User: The target is ribosomal RNA large subunit methyltransferase H, a bacterial enzyme, and the binder is an antibody Fv.

Target sequence: MAYRVKIIAVGRIKQRFYKEAINEYLKRLKPFCKVLVNEVEEVGDPLKEGDNIFRAIRGDCSFIALDEKGRLLSSLDFSKELESIFLHGREPVFVLGGVKGLSEEVKRKAIDVWSLSRLTFTHELARLILVEQIYRAFKVMRGEPYHY

Starting design: VH: DVQLQESGPSLVKPSQTLSLTCSVTGDDVESQAWSWIRKFPGNRLEYMGYVNMFGKTSYNPSLKSRISITRDTSKNQYYLDLNSVTTEDTATYYCANGAQEYWGQGTLVTVSA VL: DIVLTQSPATLSVTPGNSVSLSCRASQSVKNELHWYQQKSHESPRLLIKASNKLASGIPSRFSGSGSGTDFTLSINSVETEDFGMYFCQQLNKLPFTFGGGTKLEIK

The predicted pose of the binder on its target:
Amino acid sequence: MAYRVKIIAVGRIKQRFYKEAINEYLKRLKPFCKVLVNEVEEVGDPLKEGDNIFRAIRGDCSFIALDEKGRLLSSLDFSKELESIFLHGREPVFVLGGVKGLSEEVKRKAIDVWSLSRLTFTHELARLILVEQIYRAFKVMRGEPYHY
Amino acid sequence: DVQLQESGPSLVKPSQTLSLTCSVTGDDVESQAWSWIRKFPGNRLEYMGYVNMFGKTSYNPSLKSRISITRDTSKNQYYLDLNSVTTEDTATYYCANGAQEYWGQGTLVTVSA
Amino acid sequence: DIVLTQSPATLSVTPGNSVSLSCRASQSVKNELHWYQQKSHESPRLLIKASNKLASGIPSRFSGSGSGTDFTLSINSVETEDFGMYFCQQLNKLPFTFGGGTKLEIK
């Protein structure tokens, strides 16, 4: 059984620098897991974007919303949470909002709301940070030196 | 269809190492995580630890100094070693997959002089 | 360690009646709570995963509810094969502790 991670994100990555960095980490992740990225249309209205997110999730799949005000995790906490999801035969599904963030309904229906930092990041930078933390988590799960 | 079967001694003397084998059929031992769980007399269940699909282990802190879980991908087996046993380690030992959907039959191990 | 307290310790029921079993956690485990049935001399059998999801092959008379710290296993119209021990287990934080069990017996 191979590990799979799903990312549902509002909007596409426009800046070449961010695309290249994200793609580098996705490449490094290929030996460890399959990462599925679903980009839903950014329309500037979090409620309508929320409807598109729910359509992309399909059914009652559990997902984790990313939001600055969510539960703050260290990199080791992130790795332990991710490993727990896999350990119990589930698939992590991460949801990131667009420029105006996630609607309250999306956050309420999430199984948990995580924060990558108390700082506010652009959605492009937040996506890069997420993919890097997933890679770091796999290095931790493998017992490989990467996180010091 | 995944099947798990414990094997090993039914009697172990105090201070020795309890060693058990779980044989896995219907799936590769490296395809997921695998666990050991034990049930004491009096219906108390204790989660002992797991080995993940990459071979890294995590243990119940109460057992950390005594427990070792390993695997052998060529035999499609994984193992429990519990060092320095006492009569309080008398229990039925189960292997199970990480999601605990599939369990072995369990094997009773008695620790007695 | 997260403590799971199951109640009642023993529950006597006449077949055909419905029952509810309680599991309370000492801190939030979100929805990461499993329910098991164990009959004498058998391995635990997974009934409910993630608080409310029926495991494969389990009859629909079993259902689970709750999140955070309070969880319930319900059995609608108990059948004779349902008698035995029932355990909850949290999978939120290692060690993945179990409750002390509830014995369901014929009245």

Where is the site?

Expert: It spans the target's helical residues F32, E83, F86, L87, H88, F138, V140, M141 and R142, and loop residues M1, A2, Y3, G89, R90 and G143. Numbering is sequential along each chain. HC and LC mark the antibody's heavy and light chains, and unmarked residues are the target's. All structures and gains or losses in binding here are computed, not measured.

User: What does HC S31L + HC F54Y + LC L91Q do?

Expert: Initially, HC S31 rests against M1, HC F54 against Y3, F138 and R142, and LC L91 against H88, with its backbone hydrogen-bonded to S84. Computed binding goes down, so the starting design stays. HC L31 only grazes A2 and Y3, while HC Y54 and LC Q91 hydrogen-bond to the F32 backbone and H88, respectively. These bonds may not repay the lost contacts.

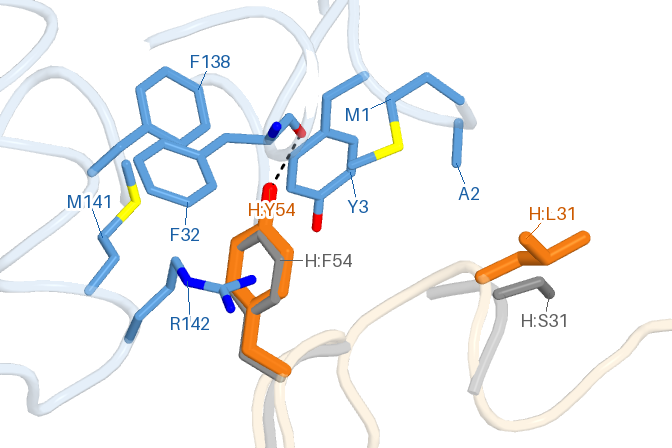
HC F54Y + HC S31L near M1, Y3, F32 and F138, with old side chains gray, new ones orange and target residues blue. Only one of the repeated predictions is pictured each time, with dashes for its possible hydrogen bonds; the description keeps to bonds found in a majority of the models.

User: And HC Y50L + HC A99G + LC F96L?

Expert: HC Y50 hydrogen-bonds to E83 and leans on L87. HC A99 bonds backbone to backbone with L87, and LC F96 touches L87 and H88. This candidate is predicted to weaken binding sharply, and no reliable complex emerges. Shrinking all three residues plausibly strips the cover from L87, and leucine cannot bond to E83.

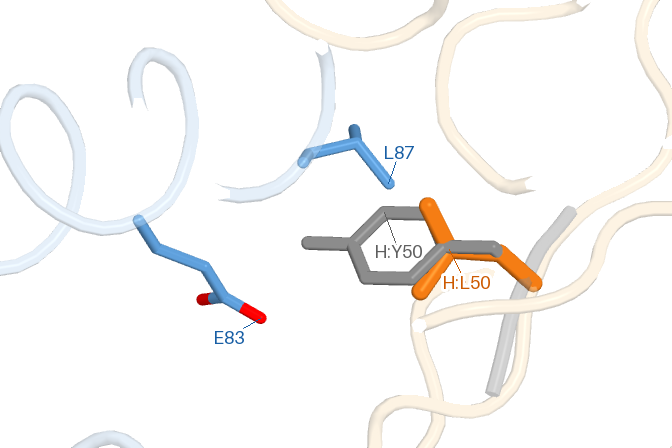
HC Y50L beside E83 and L87, overlaid on the earlier design's pose.

User: What about HC S31G + HC Y50K + HC N52H?

Expert: HC S31 touches M1. HC Y50 and HC N52 both hydrogen-bond to E83, and the latter also to the M141 backbone. Computed binding falls steeply, leaving the pose uncertain. Lysine complements glutamate in charge, but the geometry of the original bonds may matter more.

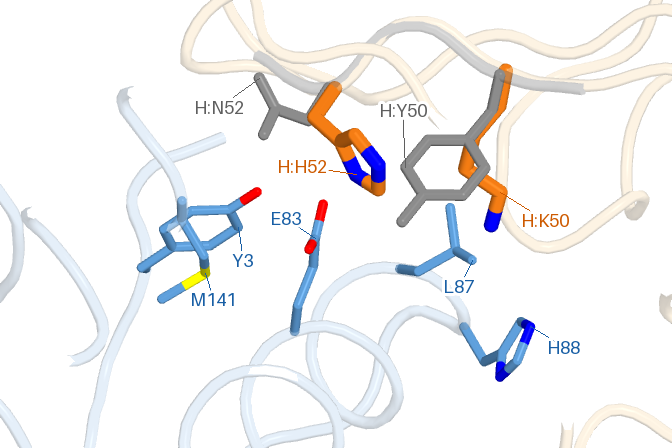
HC Y50K + HC N52H near E83, L87 and M141, superimposed on the earlier pose.

User: How does HC S31N + HC A33P + HC M53G fare?

Expert: HC S31 contacts M1 and HC A33 skims L87 from the first heavy-chain loop, while HC M53 lies against Y3 from the second. Computed binding goes up, making this the best design so far. HC N31 meets A2, HC P33 settles against L87, and the HC G53 backbone hydrogen-bonds to Y3. Removing methionine may let the loop approach, while proline adds nonpolar contact.

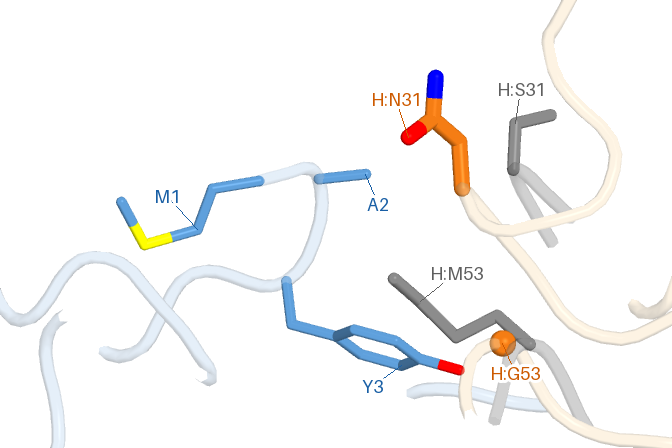
HC M53G + HC S31N beside M1, A2 and Y3.

User: From there, what does HC F54W + LC F96M give?

Expert: HC F54 now nestles among Y3, F32, F138, M141 and R142, and LC F96 lies on L87. The pair is predicted to weaken binding greatly, with no dependable pose. Tryptophan could crowd the pocket, or flexible methionine could cover L87 poorly.

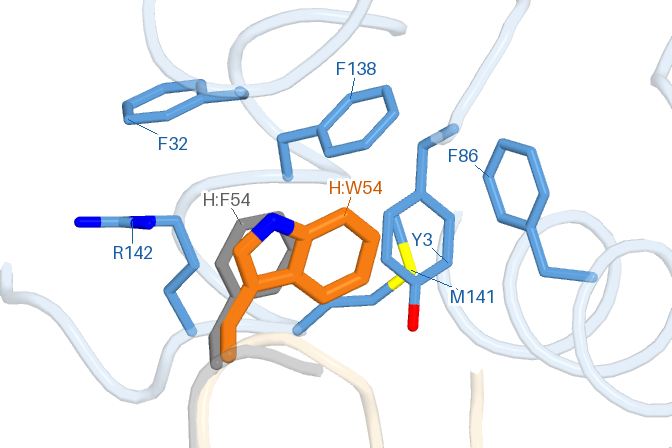
HC F54W among Y3, F32, F138, M141 and R142.

User: Suppose the candidate is HC N31Y + HC G53F.

Expert: HC N31 touches A2, and HC G53 bonds to Y3 through its backbone. Computed binding drops heavily, and the antibody cannot be placed reliably. Added rings probably obstruct the close approach to the target's N-terminus.

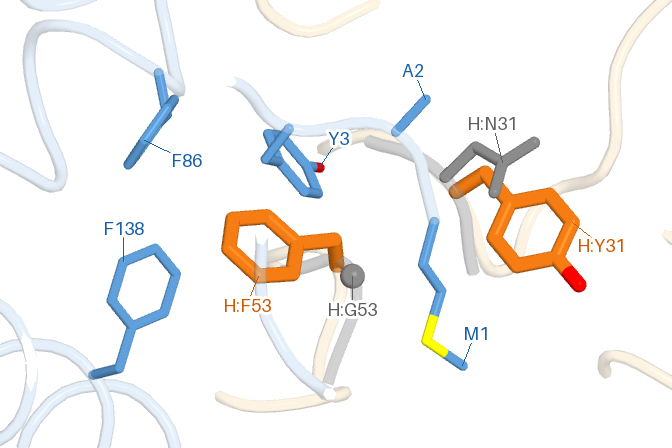
HC G53F + HC N31Y near M1, A2, Y3 and F138.

User: What happens with HC F54Y + HC G98S + HC A99M?

Expert: HC F54 fills the pocket by F138. In the third heavy-chain loop, HC G98 brushes L87, while HC A99 bonds to its backbone and touches H88. Computed binding goes far down, without a trustworthy pose. Other candidates with HC F54Y keep a pose, so the larger residues near L87 are the likelier problem.

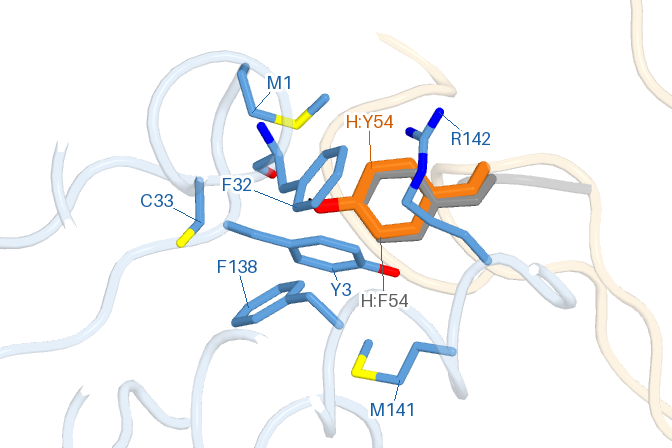
HC F54Y surrounded by Y3, F32, F138 and R142.

User: And HC Q32I + HC F54Y?

Expert: HC Q32 grazes Y3, which also lines the pocket holding HC F54. These replacements are predicted to weaken binding. HC I32 makes no lasting contact, and HC Y54 trades packing on F32 for a bond to its backbone. Burying a hydroxyl may cost more than that bond returns, though neither replacement is isolated.

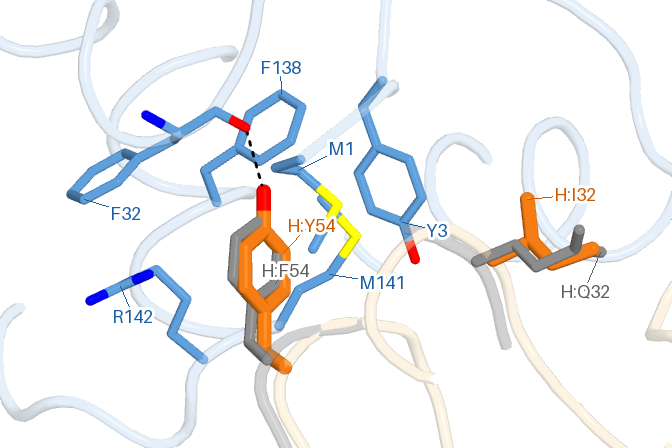
HC F54Y + HC Q32I near Y3, F32, F138 and M141.

User: What about HC E30D + HC P33A?

Expert: HC E30 has no persistent target contact, and HC P33 presses on L87. Computed binding goes down. HC D30 also stays clear of the target, while HC A33 only skims Y3 and L87. This suggests that proline's packing or rigidity helps.

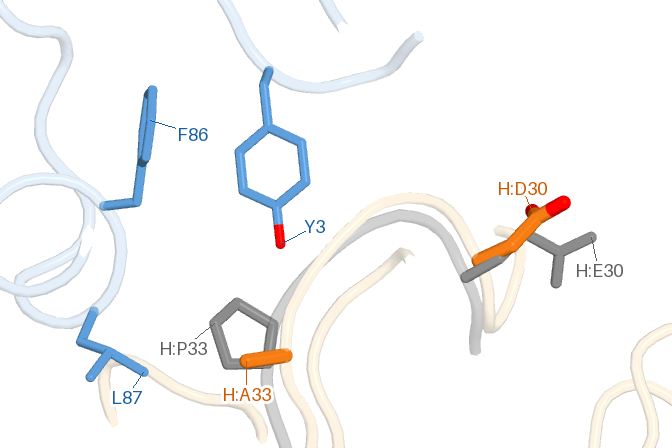
HC P33A + HC E30D with Y3, F86 and L87.

User: How does LC K30A + LC F96S fare?

Expert: LC K30 forms a salt bridge with E81, although positive R71 is close, and LC F96 covers L87. The candidate is predicted to weaken binding substantially. Neither new residue keeps hold of the target, so the loss could reflect the missing charge pair, the missing ring or both.

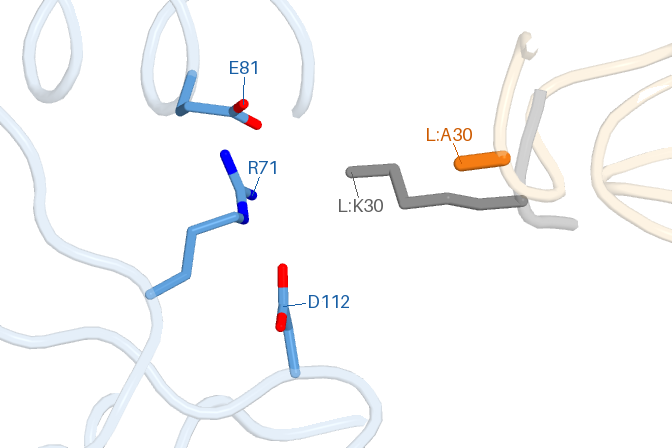
LC K30A near R71, E81 and D112.

User: What does HC N52T + HC G53S + LC F96L do?

Expert: HC N52 links E83 to the M141 backbone, HC G53 bonds to Y3, and LC F96 contacts L87. Computed binding plunges, and no convincing pose remains. Threonine may be too short to make that link, serine may disturb the loop, and leucine offers L87 less surface.

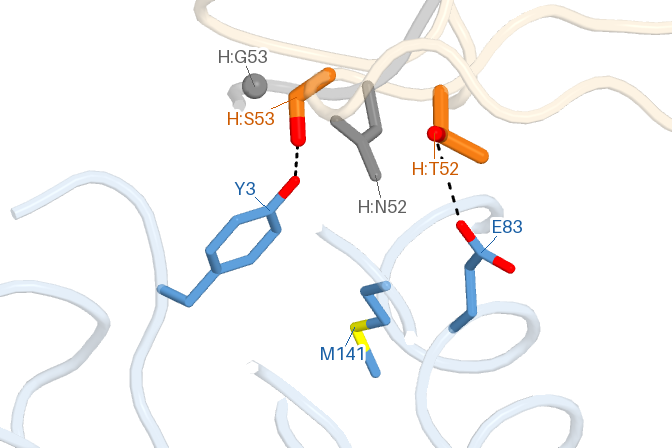
HC N52T + HC G53S beside Y3, E83 and M141.

User: And HC S58T + LC L91T?

Expert: HC S58 has no stable contact. LC L91, in the third light-chain loop, now touches H88 and bonds to it through the backbone. The pair is predicted to strengthen binding and becomes the best design so far. HC T58 brushes E83, while LC T91 keeps the packing and bonds to H88 through its side chain. A compact hydroxyl-bearing residue seems to suit histidine. The longer glutamine also bonded there, but in a candidate that lost ground.

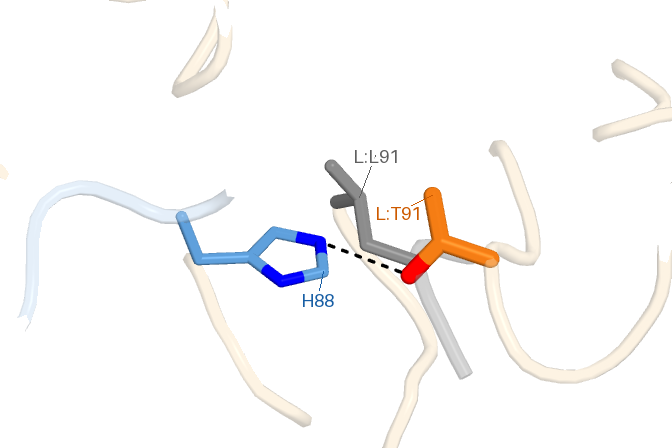
LC L91T next to H88.

User: On that design, what does HC E30T + LC F96W give?

Expert: HC E30 makes no sustained contact, and LC F96 sits against L87. Computed binding goes up, so both replacements carry forward. HC T30 grazes Y3, and LC W96 still lies on L87. LC T91 adds a backbone bond to H88, while HC A99 loses its packing there. The broader ring may cover L87 better, though HC T30 could contribute too.

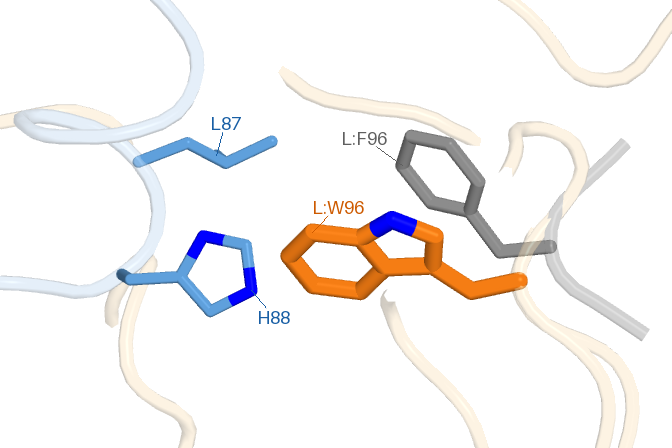
LC F96W alongside L87 and H88.

User: What about HC Q32R + HC A99P?

Expert: HC Q32 lightly touches Y3, and HC A99 bonds to the L87 backbone. A large drop in computed binding follows. HC R32 only brushes A2 and Y3. HC P99 meets H88 and G89, and LC E32 gains a bond to H88, but the L87 bond disappears. Proline has no backbone NH to donate, which may explain the loss.

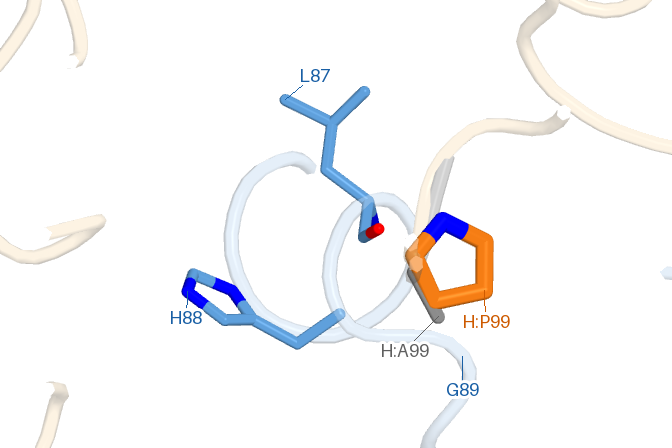
HC A99P beside L87, H88 and G89.

User: How does HC F54L + LC E32D do?

Expert: HC F54 reaches F32 in its pocket, and LC E32 now forms a salt bridge with R90. This candidate is predicted to weaken binding markedly. HC L54 keeps the other pocket contacts but misses F32, and LC D32 touches H88 instead of pairing with R90. Both side chains appear too short.

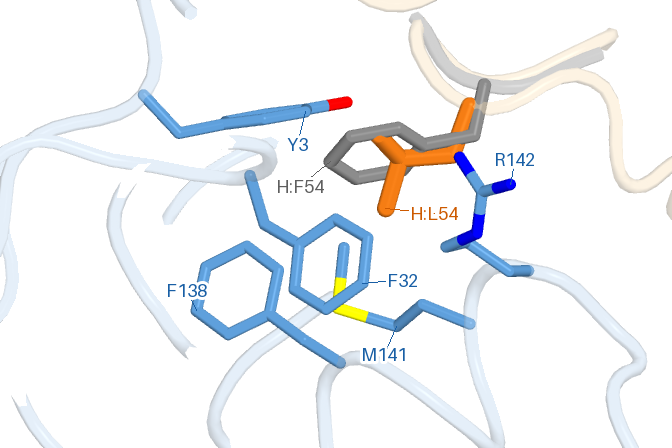
HC F54L among Y3, F32, F138, M141 and R142.

User: And HC Q32R + HC T57S + HC A99P?

Expert: HC Q32 skims Y3, HC T57 has no regular contact, and HC A99 holds the L87 backbone. Computed binding goes down. HC R32 grazes A2 and Y3, and HC P99 touches H88 but again lacks the L87 bond. HC S57 stays off the target, so contacts do not explain why this loss is milder than without it.

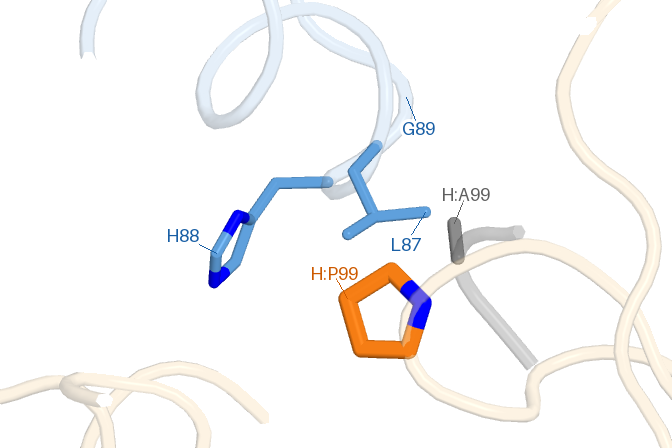
HC A99P near L87, H88 and G89.

User: What happens with HC T30N + LC E32G?

Expert: HC T30 brushes Y3, and LC E32 pairs with R90. The replacements are predicted to weaken binding. HC N30 still brushes Y3, but LC G32 loses touch with the target. HC A99 regains H88 as LC T91 loses its backbone bond there. The missing salt bridge is a likely cause.

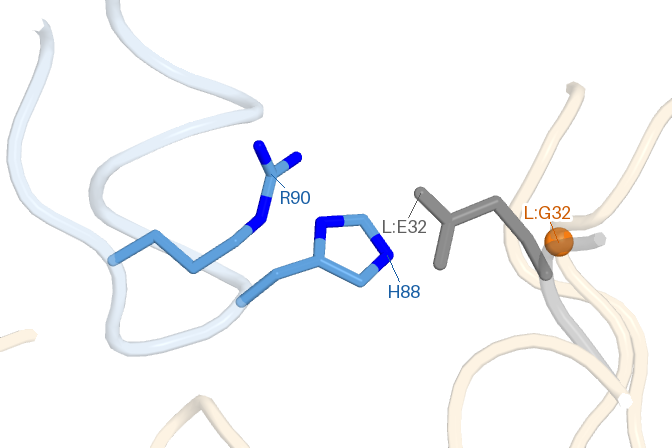
LC E32G near H88 and R90.

User: Which design is best overall, and what does this target want?

Expert: It is HC E30T + HC S31N + HC A33P + HC M53G + HC S58T + LC L91T + LC F96W, with a confidently modelled interface and predicted binding far stronger than at the start.

Final design: VH: DVQLQESGPSLVKPSQTLSLTCSVTGDDVTNQPWSWIRKFPGNRLEYMGYVNGFGKTTYNPSLKSRISITRDTSKNQYYLDLNSVTTEDTATYYCANGAQEYWGQGTLVTVSA VL: DIVLTQSPATLSVTPGNSVSLSCRASQSVKNELHWYQQKSHESPRLLIKASNKLASGIPSRFSGSGSGTDFTLSINSVETEDFGMYFCQQTNKLPWTFGGGTKLEIK

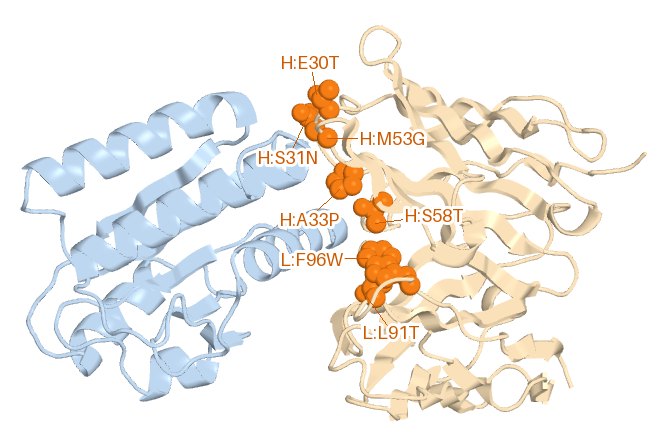
The final complex, with the target pale blue, the binder pale orange and side chains that differ from the start as orange spheres.

The predictions favor surrounding L87 with the rings of HC P33, HC Y50 and LC W96, and keeping HC A99 for its backbone bond. They favor HC F54 in the pocket by F32 and F138, HC G53 close to Y3, and HC N31 against A2. The preferred polar partners are HC Y50 and HC N52 for E83, LC T91 for H88, and full-length LC E32 for R90.

They disfavor bulk at HC 53, other residues tried at HC 50, HC 52 and HC 54, proline at HC 99, nonaromatic residues at LC 96, and shortening LC E32. Because every candidate combines replacements, these preferences are inferred from patterns across them.